Engineer: The target is a bacterial four helix bundle protein: MKENVIKGKSFEFAVRIINLYKYLNTNKKELILSKQILRSGTSIGANVEEAIAGQSKKDFVAKLSISLKEAKETHYWLRLLSRCEYIDEQMFNSIINDCDEIIVILTRILQTSRKNGN

The starting nanobody, numbered sequentially along its chain, is: QVQLVESGGGLVQPGGSLRLSCVASGFTFSSVFFYAIGWFRQAPGKEREGLSLIYPGFSGTTSYSDSVKGRFTISRDNAKNTVYLQMNSLKPEDTAVYYCVATLYGDRRRRNYWGQGTQVTVSS

The predicted pose of the binder on its target:
Amino acid sequence: MKENVIKGKSFEFAVRIINLYKYLNTNKKELILSKQILRSGTSIGANVEEAIAGQSKKDFVAKLSISLKEAKETHYWLRLLSRCEYIDEQMFNSIINDCDEIIVILTRILQTSRKNGN
Amino acid sequence: QVQLVESGGGLVQPGGSLRLSCVASGFTFSSVFFYAIGWFRQAPGKEREGLSLIYPGFSGTTSYSDSVKGRFTISRDNAKNTVYLQMNSLKPEDTAVYYCVATLYGDRRRRNYWGQGTQVTVSS
């Protein structure tokens, strides 16, 4: 249940990040930070997929921890893009709210997985 | 080109149910330009009434007017680029033309796009 939720949400988030990348390139001519956020934002879901495909709890926790780190990095890039006025407040709030939700979900899954190691 | 096409209207008895669909084209719900999509209605001789909106994001915040809260449910299917309005416990006062409306932002411009509408008639 929780793993299916994060798999779906991280994929949808990646699609939104790809569209943000296209907007930054085409409408704002921003070619540097856009590549950074593209990598981090799409890596969230990629590592979720690897975690689910893994054969051990240790591998699952390791891959999902990488997803969480990528989500926090993406959160940083969004704040920079907003502060530097590459995205307006409505675009920023719309995307960062999804990023925040991903961070919460990943944090909760990792907390549960580490406790169950008891 | 942004287009919204409604379907699912018709004649229904009081207490009945209908499900309206709105297929969007020219944008996706994952677009940075997408702000909101939802439903309005206009009964004969009355002004347009906002019913429900859904915003971008995973579960998307939804809102409902008091006249339909608890009876109508808005939802969307991102893969089909479609928004739905499930209408239950229909009353004669729900008789109206129902419009799908989307709000898009881009380059500091807000634009509303309207479908052509679908008729819902609640009558014995």

Analyst: All structures and outcomes here are computed predictions, not measurements.

Engineer: Is the binder mutation F58L likely to gain or lose affinity?

Analyst: Likely neither, so Phe58 stays. In CDR2, it rests against the target's Lys9, Phe13, Asp98, Glu101 and Ile102. Leucine keeps Ile102 and a backbone hydrogen bond with Asp98, loses Phe13 and Glu101, reaches Glu12 and forms a backbone bond with Lys9. A smaller hydrophobic side chain apparently suffices.

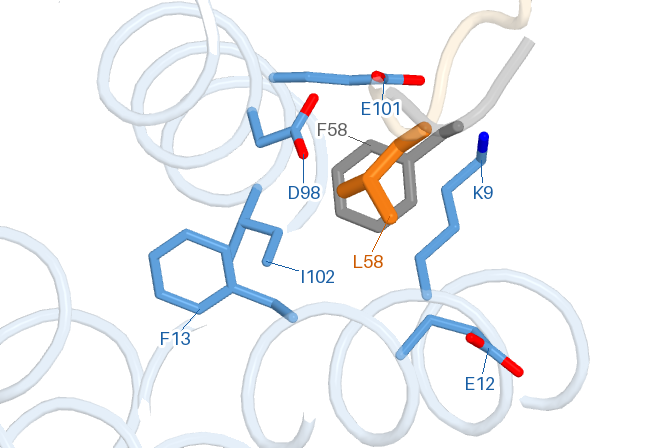
F58L is shown with the old side chain gray, the new one orange, and target residues including Lys9, Asp98 and Ile102 blue. In every panel, a dashed line is a polar contact in that particular model; the text goes by what most predictions agree on, which may be fewer bonds.

Engineer: Is G57N expected to enhance or reduce affinity?

Analyst: Expected to reduce it. Gly57 in CDR2 only grazes the target's Arg16 and Asp98, and the variant has no reliable placement. The loop may need glycine's small size or backbone freedom.

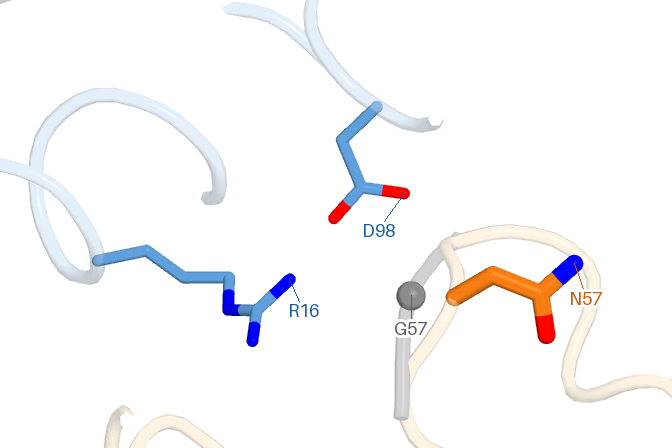
G57N is shown beside target Arg16 and Asp98.

Engineer: Would S59K disrupt binding?

Analyst: No, predicted binding looks undisturbed. Either residue at this CDR2 position just brushes the target's Glu101, and lysine forms no salt bridge despite its complementary charge. Serine stays.

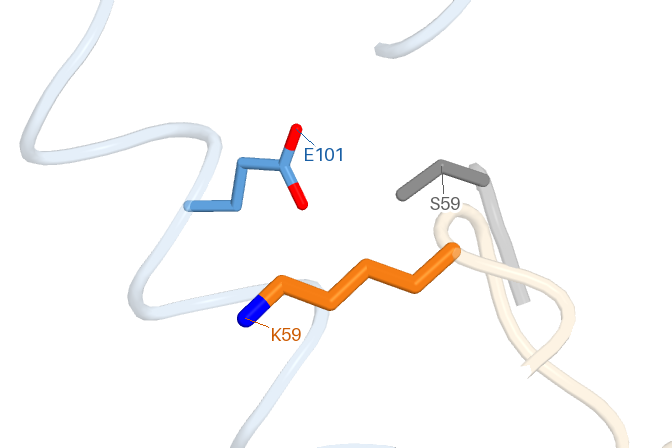
S59K is shown near target Glu101.

Engineer: Assess whether F58Y is likely to gain or lose affinity.

Analyst: Likely to lose it. Phenylalanine lies against the target's Phe13 and Ile102, whereas the tyrosine variant cannot be placed with confidence. Since leucine is tolerated, the added hydroxyl may be unwelcome on that nonpolar patch.

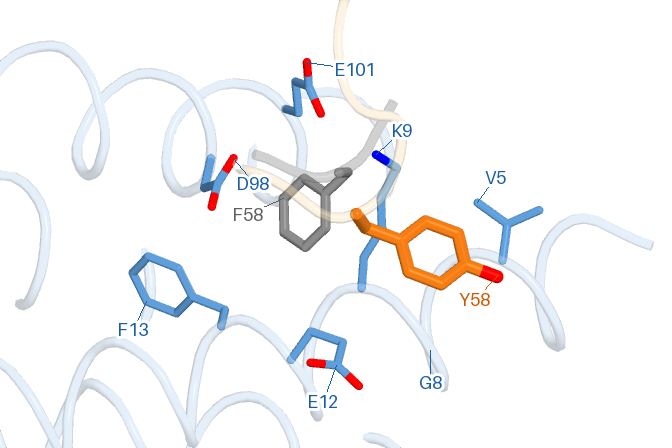
F58Y is shown among target residues including Lys9, Phe13 and Asp98.

Engineer: Should G57R be affinity-enhancing or affinity-reducing?

Analyst: Expected to be reducing. Glycine's light touch on the target's Arg16 and Asp98 gives way to an uncertain pose. Neutral asparagine also does worse, which suggests a problem of space or loop shape more than charge.

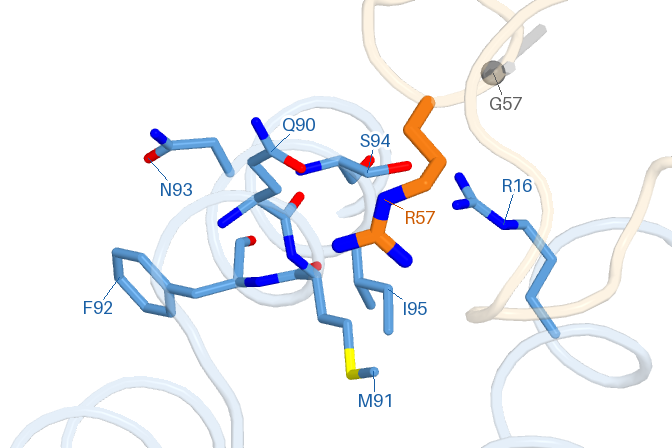
The G57R variant is laid onto the earlier design's pose, near target Arg16, Gln90 and Ser94.

Engineer: Would P56A disrupt binding?

Analyst: Yes, binding is predicted to weaken. Pro56 in CDR2 only skims the target's Arg16 and Ser94, yet the alanine variant finds no dependable pose. Proline's rigid ring may hold the loop in shape.

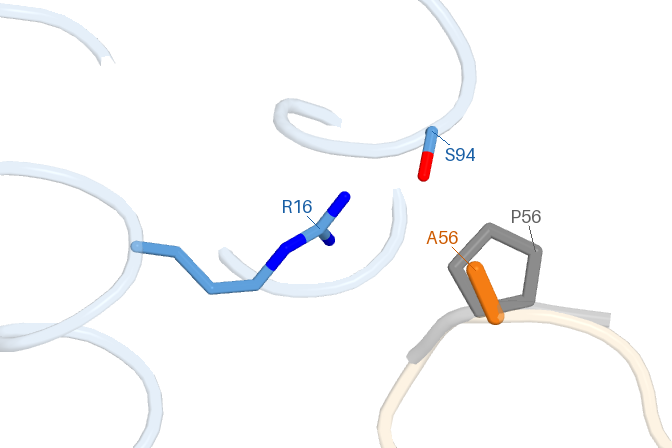
P56A is shown with target Arg16 and Ser94.

Engineer: Is Y35H likely to gain or lose affinity?

Analyst: Affinity probably holds. Tyr35 in CDR1 leans on the target's Gln90. Histidine keeps that contact and adds a hydrogen bond to it, without evident benefit. The working design is still the starting sequence.

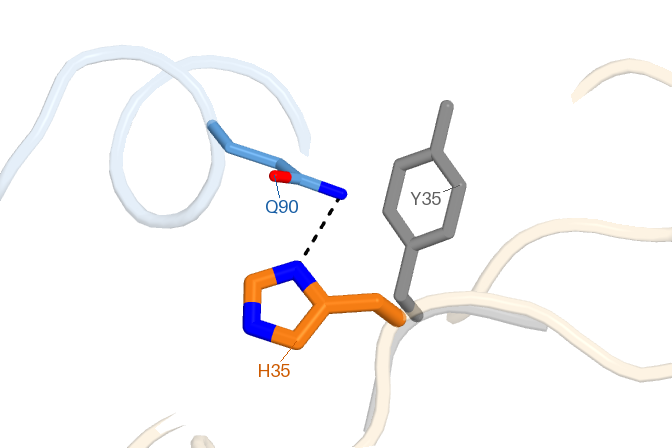
Y35H is shown beside target Gln90.

Engineer: Is F34Y expected to enhance or reduce affinity?

Analyst: Expected to enhance it greatly, and it enters the working design. Phe34 in CDR1 has no stable target contact, while tyrosine settles against the target's Gln90, Met91 and Ser94. A ring with a polar tip plausibly suits that partly polar surface.

The pose also shifts. The binder's Phe33 gains packing with target Asn19 and Leu20 and a backbone hydrogen bond with Arg16. Binder Val32 leaves target Leu20 and Tyr23, and binder Tyr35 leaves target Gln90. The benefit may owe much to this reseating.

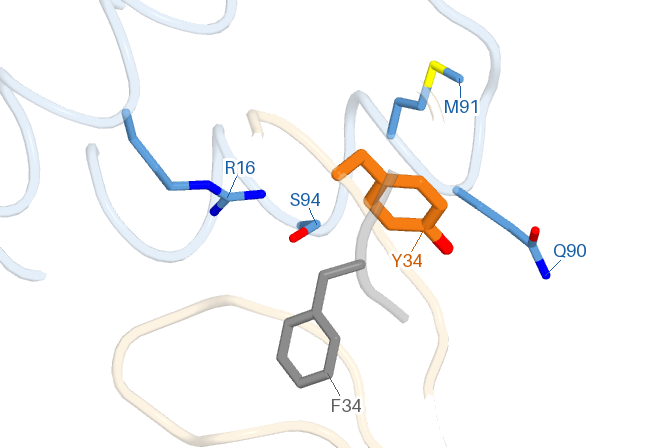
F34Y is shown with target Arg16, Gln90, Met91 and Ser94.

Engineer: Would Y34P disrupt binding?

Analyst: Yes, severely, in the prediction. Proline keeps the target's Met91 but trades Gln90 and Ser94 for Tyr23, and binder Phe33 loses its bond with target Arg16. New contacts from the binder's Tyr55 and Ser59 do not compensate. Proline lacks tyrosine's reach and hydroxyl, and may distort CDR1.

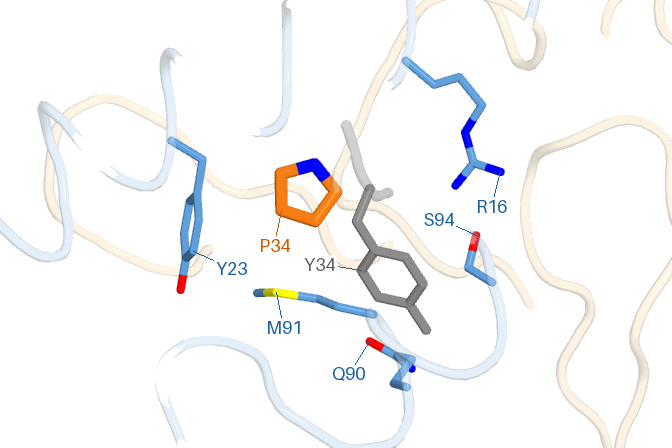
Y34P is shown with target residues including Tyr23, Gln90, Met91 and Ser94.

Engineer: Assess whether F58R is likely to gain or lose affinity.

Analyst: Likely to lose a great deal. Phenylalanine sits against the target's Lys9, Asp98, Glu101 and Ile102, while the arginine variant has no trustworthy pose. Despite the nearby acids, this site seems to prefer nonpolar packing.

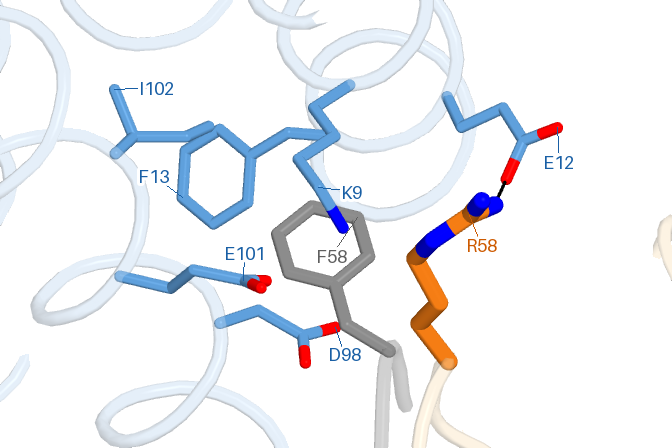
F58R is shown among target residues including Asp98, Glu101 and Ile102.

Engineer: Should F58N enhance or reduce affinity?

Analyst: Expected to reduce it sharply. The same phenylalanine contacts give way to an unresolved placement. Asparagine is close to leucine in size, so its polarity is the likelier problem.

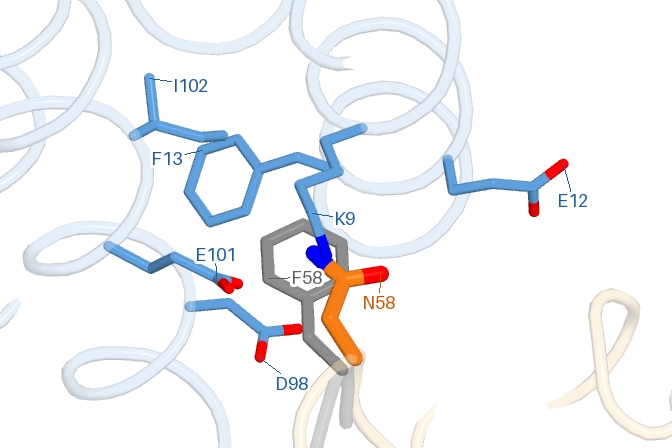
F58N is shown among target residues including Lys9, Phe13 and Ile102.

Engineer: Would S31D disrupt binding?

Analyst: No, modelled binding is about the same, and Ser31 stays. Its backbone hydrogen bond from CDR1 to the target's Asn19 fades to a glancing contact. Meanwhile binder Phe58 reaches target Phe13, and binder Ser59 engages target Asn97 and Asp98, perhaps offsetting the loss.

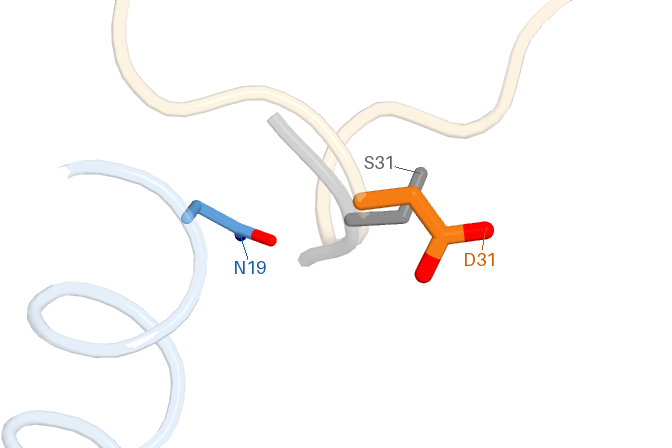
S31D is shown beside target Asn19.

Engineer: Is F33W likely to gain or lose affinity?

Analyst: Likely to gain, and it joins the working design. Both CDR1 residues nestle against the target's Asn19, Leu20, Tyr23, Ile87, Met91 and Ile95, with a backbone bond to Arg16. The larger ring may fill this mostly hydrophobic patch better. Elsewhere, binder Tyr55 meets target Gln90 and binder Ser59 engages target Asn97 and Asp98, while binder Tyr34 releases target Gln90 and Ser94.

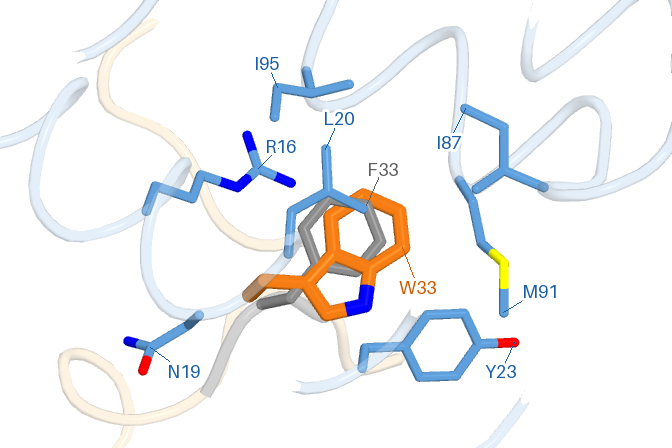
F33W is shown with target residues including Leu20, Tyr23, Met91 and Ile95.

Engineer: Is A36R expected to enhance or reduce affinity?

Analyst: Expected to enhance it, so it is carried forward too. Ala36 in CDR1 makes no lasting contact and arginine merely grazes the target's Gln90, which hardly explains the gain. The effect may be indirect: binder Tyr34 recovers target Gln90 and Ser94, and the backbone bond with target Asn19 passes from binder Ser31 to Ser30. Binder Ser59, however, lets go of target Asn97 and Asp98.

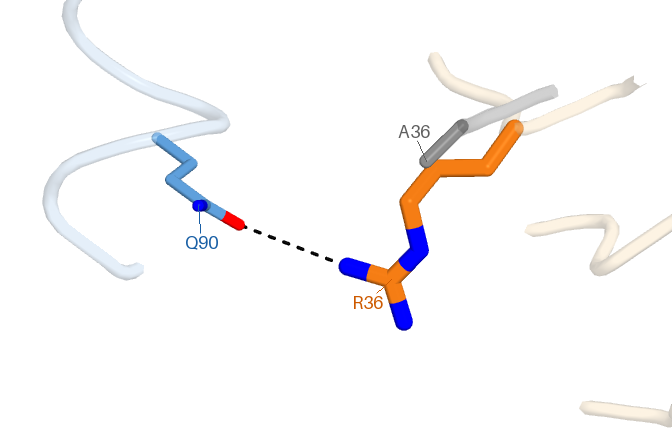
A36R is shown near target Gln90.

Engineer: Would F58R disrupt binding in this working design?

Analyst: Yes, predicted binding is again far weaker. Arginine keeps the backbone bond with the target's Asp98 and forms a salt bridge with Glu101, but loses packing against Lys9, Asp98 and Ile102. The charge pair apparently cannot replace that fit.

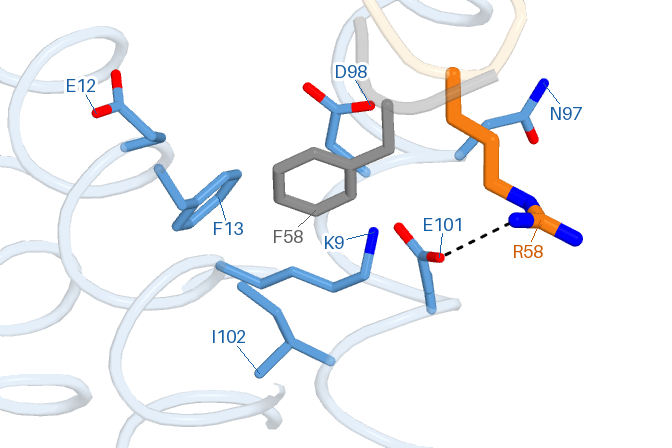
F58R is shown with target residues including Lys9, Asn97, Asp98 and Glu101.

Engineer: Assess whether G106Y is likely to gain or lose affinity.

Analyst: Likely to lose it. Gly106 in CDR3 has a backbone hydrogen bond with the target's Asn27, which tyrosine only brushes. Binder Asp107 loses its backbone bond with target Thr26, and binder Arg108 moves against target Asn27 and near the like-charged Lys29. The added bulk probably displaces the loop.

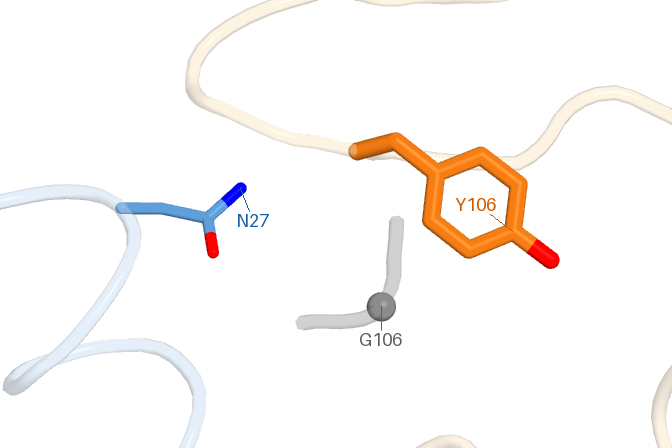
G106Y is shown near target Asn27, with the old binder laid onto the new pose.

Engineer: Which design is best overall?

Analyst: The one carrying F34Y, F33W and A36R, predicted to bind far better than the start: QVQLVESGGGLVQPGGSLRLSCVASGFTFSSVWYYRIGWFRQAPGKEREGLSLIYPGFSGTTSYSDSVKGRFTISRDNAKNTVYLQMNSLKPEDTAVYYCVATLYGDRRRRNYWGQGTQVTVSS

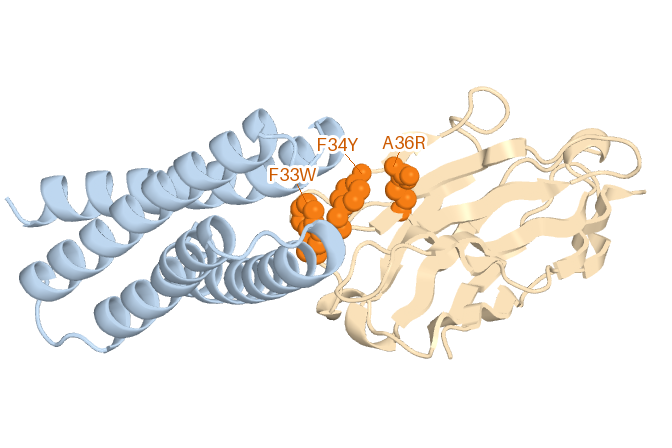
The whole final complex is shown with the target pale blue, the binder pale orange and the side chains that differ from the start as orange spheres.

Engineer: What does this target want from a binder?

Analyst: The predictions favor aromatic anchors in CDR1: Trp33 on the hydrophobic patch around target Leu20, Tyr23, Met91 and Ile95, and Tyr34 on the more polar surface at target Gln90 and Ser94. Binder Arg36 helps, perhaps indirectly.

In CDR2 they favor keeping Pro56 and Gly57, with a nonpolar residue at 58 against target Ile102: phenylalanine, or leucine at least in the starting design. In CDR3, Tyr105 lies against target Tyr23 and Met91, while binder Gly106 through Arg108 make backbone bonds with target Thr26 and Asn27.

They disfavor polar or charged side chains at binder position 58, proline at 34, alanine at 56, and larger residues in place of Gly57 or Gly106.